Tuning a nanobody against an ATP synthase subunit

Our target is the ATP synthase F1 complex delta/epsilon subunit N-terminal domain-containing protein from unclassified Candidatus Bipolaricaulota.

Target sequence: MDVRLIAADREVFSGEAKALYARGVEGWFGILPGHAPAAFALEDAPLRVVTDSGERTFQVKAGVVHVRRDGVVILADEVSQGA

Starting nanobody, numbered sequentially along the chain: EVQLVESGGGLVQAGGSLRLSCAASGSISSVLIMRWYRQAPGKQRELVASIFSSGSIYYVDSVKGRFTISRDNAENTLYLQMNSLKPEDTAVYYCWDLQVNGRIRDYWGQGTQVTVSS

Computed backbone of the complex, before any changes:
């Protein structure tokens, strides 16, 4: 599935992913290819993007995930890597 | 179909002001982000300012304190107030937005020329 992680100042990640794992207001959740259209408000927590070449972890603040048939976009006020 | 149309560009003397507008038309859906980009001759297109649907705003350092981005949510219109213009601000200015309309789509305007003479 195509994933785009967009911060206020830059596009932080763009690529294909096998899975996306994040913490929403109701707990941890995952998005796999074929997930139904949805939107999720995120807590300030790690966002994991699993790709063929490995796993990337981003710290996200004030995030929202939008899932559609053609891809996933994650919006955040701030994004940092690691931790 | 969505169209973005920029306006308000032109020729202005250094120290002057311009206000750019970007109007969206067509079947407009949820707009998540709106941005201004600019491209000077022989240079790559660069981000100038962003505004999120949440109201969060970003400016590139070279325009902070001089440019103001704003949005009219009722009319889906994006503005860029450009004050204290410098010759280095000369570029084609592009509007961009990210919308959700059953699909996630980027839309670009055609650009408006801003020329600042010394």
């Amino acid at each position: 599935m195509d994933v785009r992680l967009i911060a206020a100042d830059r596009e932080v990640f763009s690529g294909e992913a096998k899975a996306l794992y994040a913490r929403g207001v109701e707990g941890w959740f995952g998005i796999l290819p074929g997930h139904a259209p949805a939107a999720f408000a995120l807590e300030d927590a790690p966002l994991r993007v699993v790709t063929d070449s490995g796993e990337r972890t981003f710290q996200v603040k004030a995030g929202v995930v939008h899932v559609r048939r053609d891809g996933v976009v994650i919006l955040a006020d701030e994004v940092s890597q690691g931790a | 179909e969505v169209q973005l149309v920029e306006s308000g560009g032109g020729l202005v003397q250094a120290g002057g002001s311009l206000r750019l507008s970007c109007a969206a038309s067509g079947s407009i859906s949820s707009v998540l982000i709106m941005r201004w980009y600019r491209q000077a001759p022989g240079k790559q297109r660069e981000l100038v300012a962003s505004i999120f649907s949440s109201g969060s705003i970003y400016y590139v350092d070279s325009v902070k304190g001089r440019f103001t981005i704003s949005r009219d949510n009722a009319e889906n219109t994006l503005y860029l107030q450009m004050n204290s213009l410098k010759p280095e601000d000369t570029a084609v200015y592009y509007c961009w937005d990210l919308q959700v309309n059953g699909r996630i789509r980027d839309y670009w305007g055609q650009g408006t020329q801003v020329t600042v003479s010394s």

Every structure and binding outcome here is a computer prediction, and none has been measured.

We begin with Asp106Glu in the nanobody's CDR3, where the aspartate forms a salt bridge with the target's Arg4. The mutant comes out far behind in the prediction, with no reliable binding pose. Glutamate keeps the charge and adds only one methylene, so the contacts offer no clear explanation. The starting sequence remains our working design.

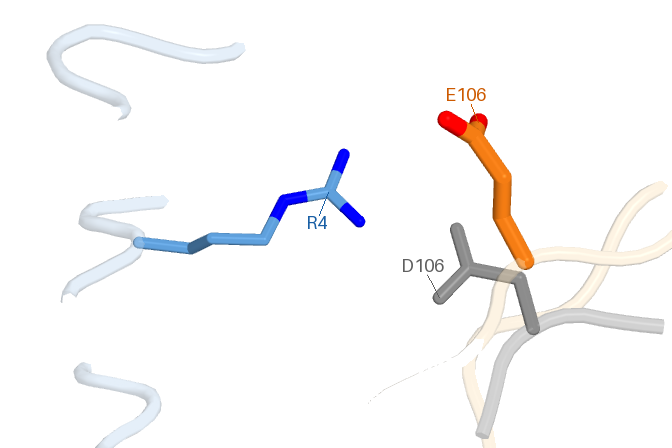
Asp106Glu beside the target's Arg4, with the old side chain in gray, the new one in orange and target residues in blue. In every panel, a dashed line is a polar contact in that particular model; the description keeps to bonds found in a majority of the models.

The next mutant combines Leu32Tyr in CDR1, Ser56Gly in CDR2, and Val100Ala and Gly102Leu in CDR3. On the target, Leu32 rests against His66 and Leu75, Ser56 hydrogen-bonds to Asp77, Val100 leans on Arg68, and Gly102 just grazes that arginine. The calculation strongly disfavors the set and cannot place it with confidence. Crowding, a missing hydroxyl or lost packing could each contribute, but we cannot separate them.

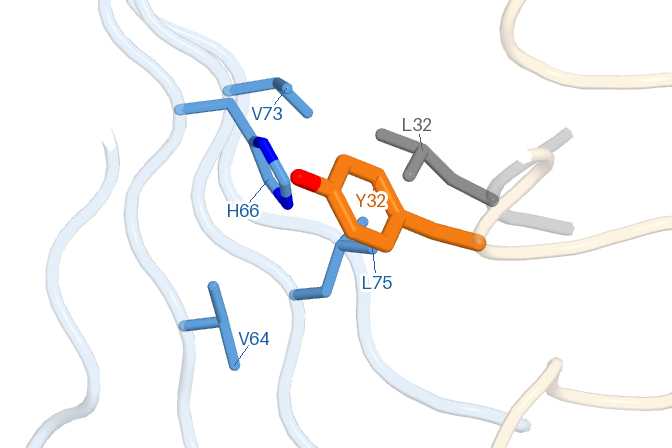
Leu32Tyr, laid onto the earlier design's pose, near the target's Val64, His66, Val73 and Leu75.

Now take Arg35Glu in CDR1. The arginine hydrogen-bonds to the backbone of the target's Ala7. This mutant falls far behind in the prediction, again without a convincing pose. Arginine can donate a hydrogen bond to a backbone carbonyl and a charged glutamate cannot, so the mutation probably removes an anchor.

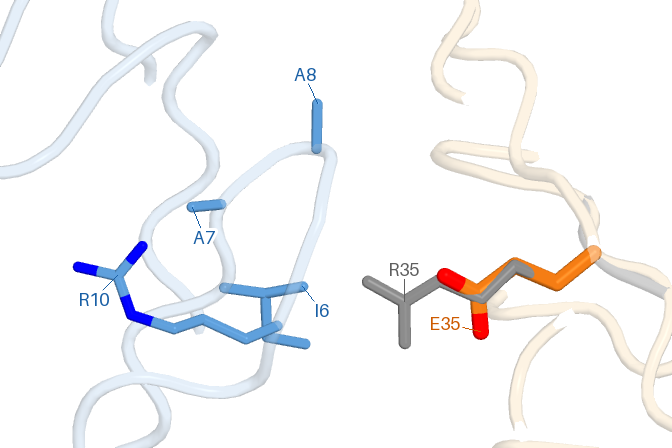
Arg35Glu, laid onto the earlier design's pose, near the target's Ile6, Ala7, Ala8 and Arg10.

Moving to CDR2, we make Ser50Pro, Phe52Leu, Ser54Pro and Tyr58Phe together. Ser50 hydrogen-bonds to the backbone of the target's Ala8, and Phe52 covers the target's Ala7, Ala8 and Ala76. Ser54 brushes the target's Asp77, while Tyr58 lies against its Ala8 and Asp9. The combination is heavily disfavored by the calculation, and no dependable pose emerges. The prolines might distort the loop, though no single mutation can be blamed.

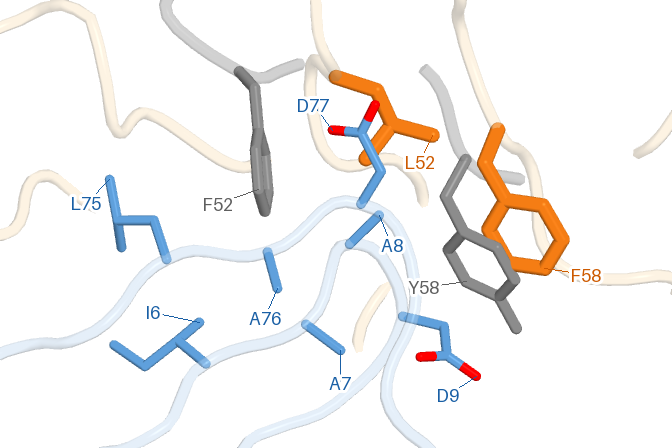
Phe52Leu and Tyr58Phe, laid onto the earlier design's pose, with the target's Ile6 to Asp9 and Leu75 to Asp77.

What about Phe52Leu alone, replacing the ring that covers those target alanines? It comes out ahead in the prediction and enters the working design. Leucine keeps only the contact with Ala8. Elsewhere, the nanobody's Ser54 gains a hydrogen bond to the target's Asp77, and its Ile33 leaves the target's Ile6. A smaller side chain may let CDR2 settle more comfortably, even though it touches less.

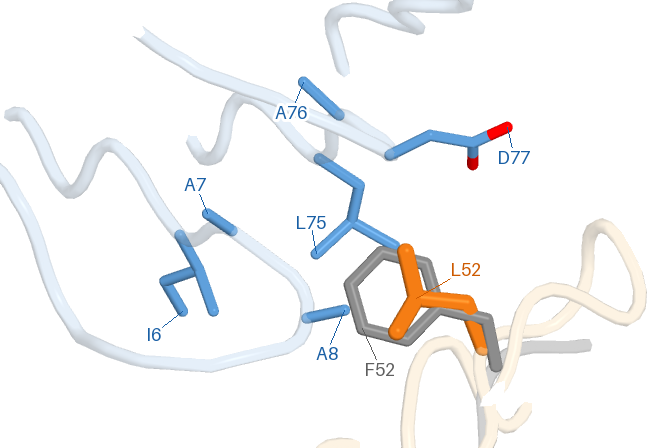
Phe52Leu among the target's Ile6, Ala7, Ala8, Leu75, Ala76 and Asp77.

Back in CDR3, we try Ile104Phe. The isoleucine sits on the target's Arg68, Gly71, Val72 and Val73, and its backbone hydrogen-bonds to Asp70. The calculation favors this mutant, so we keep it. Phenylalanine covers the same patch and extends to His66, although this model lacks the Asp70 bond and a backbone bond from the nanobody's Asn101 to the target's Arg68. The broad ring probably makes better use of the surface offered by the valines and the flanking histidine and arginine.

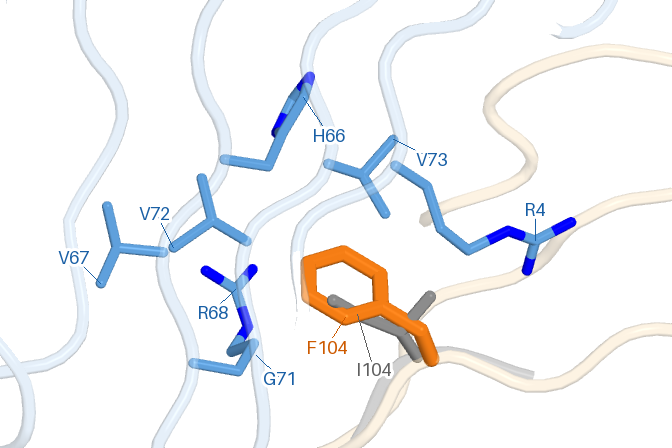
Ile104Phe against the target's Arg4, His66 to Arg68 and Gly71 to Val73.

Next door is Arg103His. The arginine lies against the target's Asp70 and forms a salt bridge with it. The prediction is essentially unchanged, and the working design keeps arginine. Histidine holds the contact without the salt bridge, which suggests that this charge pair adds little.

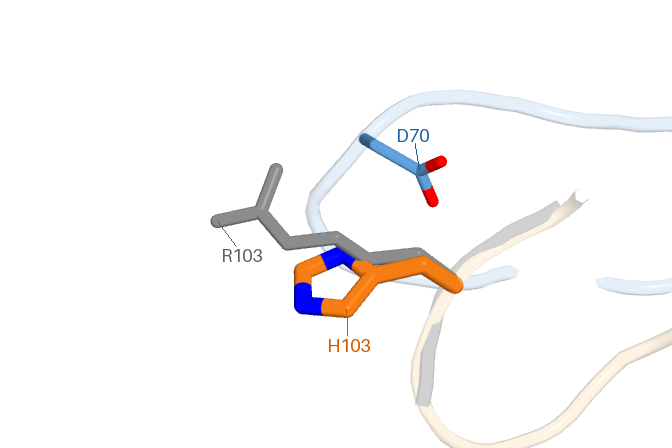
Arg103His next to the target's Asp70.

With Asp106Asn we return to the CDR3 salt bridge with the target's Arg4. The mutant lands far behind in the prediction. Asparagine hardly reaches Arg4. The nanobody's Leu47 also loses the target's Asp9, while its Ile33 and Leu52 pick up the target's Ile6 and Ala7, respectively. Since asparagine is nearly the same size as aspartate, the missing negative charge is the likely cause.

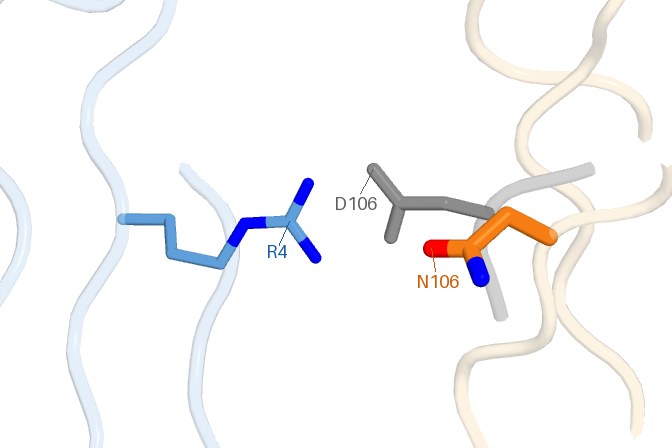
Asp106Asn beside the target's Arg4.

Gly102Asp adds a side chain at a CDR3 position that only skims the target's Arg68. This one is favored by the calculation and joins the working design. The aspartate makes only light contact with the target's Arg68, Arg69 and Asp70, but the nanobody's Asn101 regains its backbone hydrogen bond to Arg68. A negative charge may suit the neighboring arginines, or replacing glycine may steady the loop.

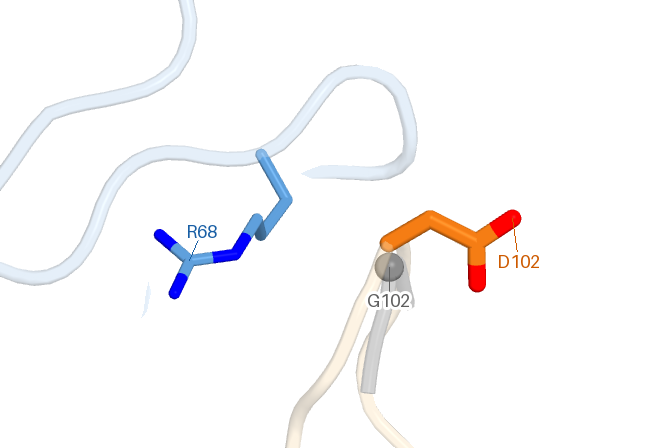
Gly102Asp near the target's Arg68.

Now we combine Leu52Thr and Tyr58Pro in CDR2 with Leu98Phe and Phe104Gly in CDR3. Leu52 and Tyr58 both touch the target's Ala8, Tyr58 also meets its Asp9, and Leu98 rests on its Val73. Phe104 spans the target patch from His66 to Val73 and, in the current model, has the backbone bond to Asp70. The prediction puts this mutant far behind, with no trustworthy pose. Removing aromatic rings from both loops is a plausible cause, but the effects are entangled.

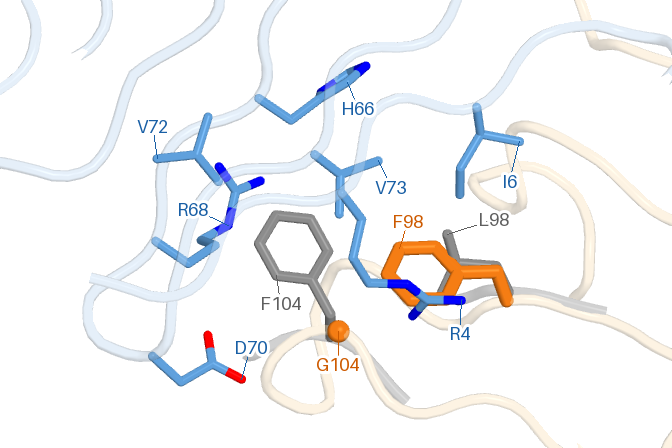
Phe104Gly and Leu98Phe, laid onto the earlier design's pose, near the target's Arg4, Ile6, His66, Arg68, Asp70, Val72 and Val73.

Leu52Ile swaps the CDR2 leucine on the target's Ala8 for its isomer. The calculation disfavors it. Isoleucine still touches Ala8, and the nanobody's Ser54 bond to the target's Asp77, which comes and goes between models, reappears. These contacts do not explain the setback, though branching closer to the backbone may fit less well here.

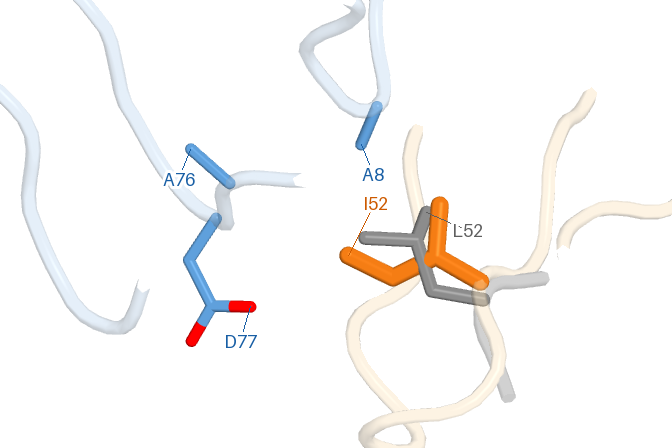
Leu52Ile with the target's Ala8, Ala76 and Asp77.

Arg103Thr shortens the CDR3 side chain that lies against the target's Asp70. It comes out level in the prediction, and the working design stays as it is. Threonine keeps that contact, another sign that the position needs neither length nor positive charge.

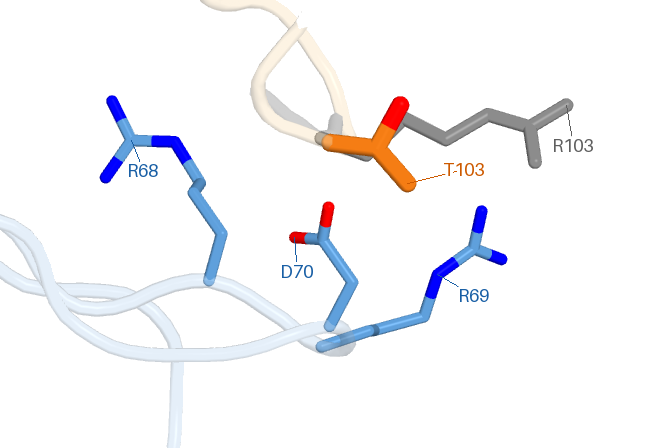
Arg103Thr near the target's Arg68, Arg69 and Asp70.

Arg103Ile makes that same neighbor of the target's Asp70 hydrophobic. Here the mutant comes out behind in the prediction. Isoleucine moves onto the target's Arg68, Gly71, Val72 and Val73, and its backbone hydrogen-bonds to Arg4. The nanobody's Phe104 trades the target's His66 for Asp2, its Leu98 leaves the target's Val73, and the hydrogen bonds to Arg68 rearrange. It looks as though a second hydrophobic residue competes for the phenylalanine's patch and shifts the loop.

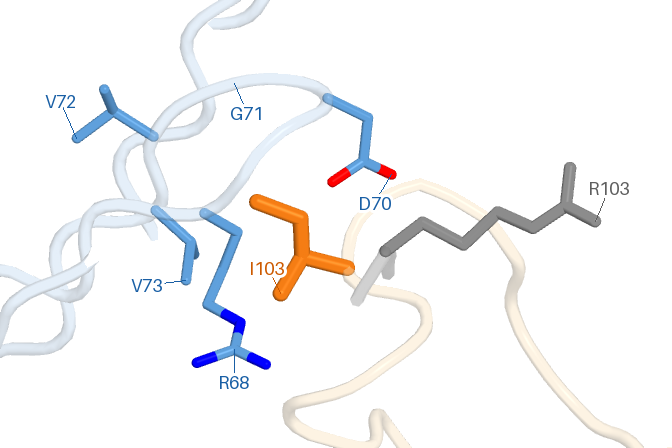
Arg103Ile, with the old binder laid onto the new pose, near the target's Arg68 and Asp70 to Val73.

Asn101Gln lengthens a CDR3 residue whose hydrogen bond to the target's Arg68 involves the backbone. The mutant is disfavored by the calculation. Glutamine loses that bond and retains only a glancing contact. Asparagine often supports tight turns, so it may be holding the loop in a shape that allows the bond.

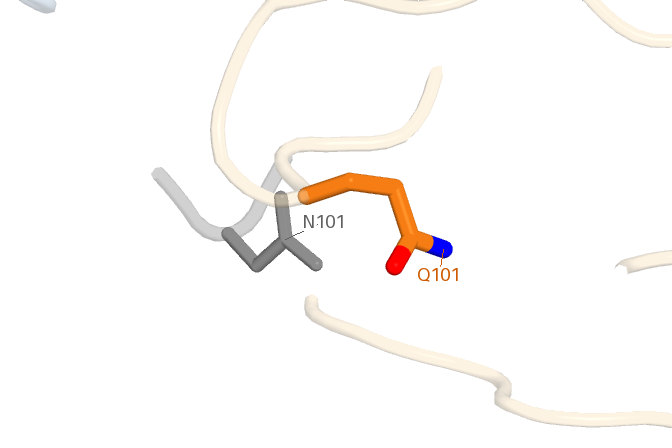
Asn101Gln, with no target residue close enough to be drawn.

Leu98Val trims the CDR3 leucine that rests on the target's Val73. In the prediction, it drops far behind. Valine loses Val73 and only brushes the target's Arg4 and Ile6, while the nanobody's Phe104 loses its backbone bond to the target's Asp70. New contacts, including a salt bridge from the nanobody's Asp102 to the target's Arg69, do not compensate. Leucine's reach and shape probably help to seat the loop.

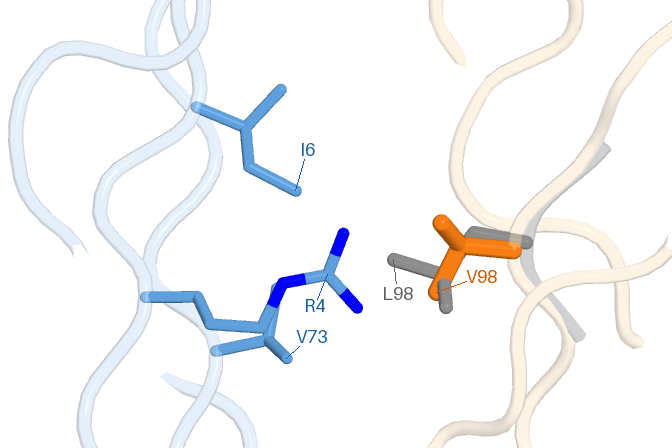
Leu98Val near the target's Arg4, Ile6 and Val73.

We next combine Ser30Thr in CDR1, Ser56Thr in CDR2, and Arg103Thr and Asp106Glu in CDR3. Ser30 has no lasting target contact. Ser56 hydrogen-bonds to the target's Asp77, Arg103 lies against its Asp70, and Asp106 pairs with its Arg4. The set comes out ahead in the prediction, and all four mutations enter the working design.

Thr30 still makes no steady contact. On the target, Thr56 both bonds to and presses against Asp77, Thr103 touches Arg69 and Asp70, and Glu106 keeps the Arg4 salt bridge. The nanobody's Ser54 bonds to the target's Asp77 and its Asp102 pairs with the target's Arg69, although its Leu98 loses the target's Val73. No single mutation can take the credit. Notice that Asp106Glu was strongly disfavored in the starting design, so its effect seems to depend on the surrounding sequence.

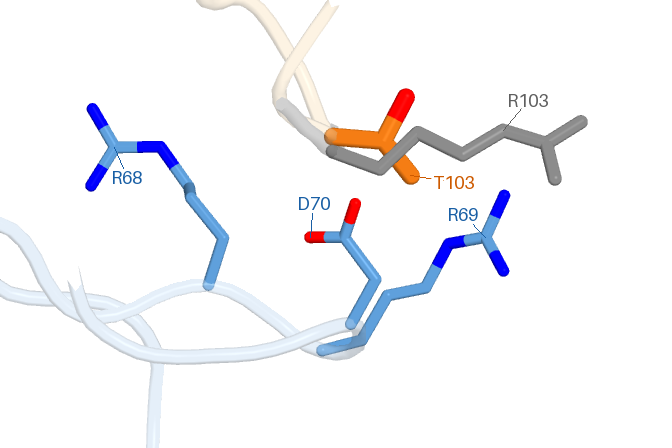
Arg103Thr with the target's Arg68, Arg69 and Asp70.

Phe104Ser replaces the CDR3 ring that covers the target's His66, Arg68, Gly71, Val72 and Val73, at a position whose backbone bonds to Asp70. The calculation disfavors this by a wide margin. Serine keeps the backbone bond but loses all that packing. The nanobody's Leu32 and Thr103 also let go of the target's Leu75 and Arg69, respectively, although its Leu52 and Asp102 pick up contacts with those residues. A small polar side chain presumably leaves too much of the patch uncovered.

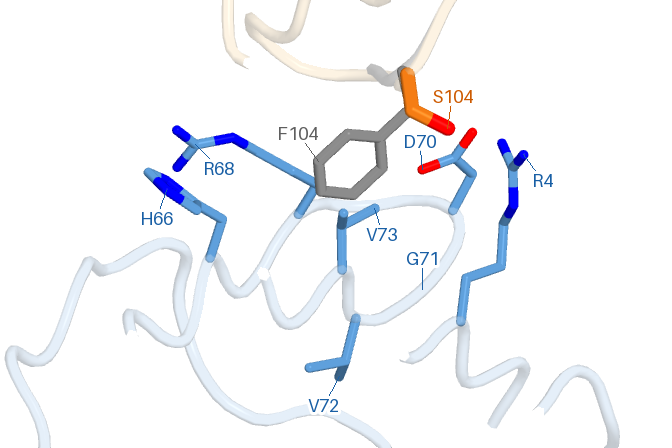
Phe104Ser against the target's Arg4, His66, Arg68 and Asp70 to Val73.

The best design overall therefore carries Ser30Thr, Phe52Leu, Ser56Thr, Gly102Asp, Arg103Thr, Ile104Phe and Asp106Glu. It comes out far ahead of the start in the prediction, with a confidently modelled interface.

Final sequence: EVQLVESGGGLVQAGGSLRLSCAASGSISTVLIMRWYRQAPGKQRELVASILSSGTIYYVDSVKGRFTISRDNAENTLYLQMNSLKPEDTAVYYCWDLQVNDTFREYWGQGTQVTVSS

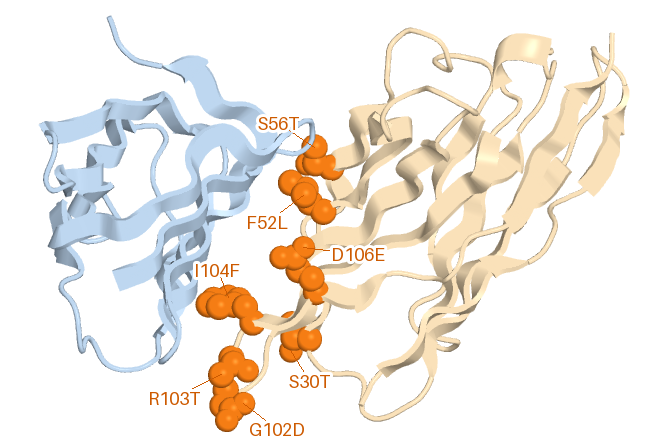
The final complex, with the target in pale blue, the nanobody in pale orange and the side chains that differ from the start as orange spheres.

So what does this target want from a binder? In CDR3, the predictions favor a large hydrophobic side chain at 104, best of all phenylalanine among those tried, over the target's His66, Arg68 and Gly71 to Val73. They favor an acid at 106 facing the target's Arg4, with the choice of acid depending on context, and aspartate at 102 near the target's Arg69. Leu98 and Asn101 are worth keeping, probably for the loop's shape, while 103 accepts arginine, histidine or threonine.

Along the target's Ala7 to Asp9, the predictions favor the nanobody's Arg35 as a hydrogen-bond donor, and leucine over phenylalanine or isoleucine at 52. The best model also uses the nanobody's Leu47, Ser50 and Tyr58 on this stretch, its Leu32 on the target's His66 and Leu75, and small hydroxyl side chains at 54 and 56 against the target's Asp77, though none of these was tested alone.

The changes the predictions steer us away from are reversing the charge at 35, neutralizing 106, shrinking 98 or 104, lengthening 101, and putting a competing hydrophobic residue such as isoleucine at 103.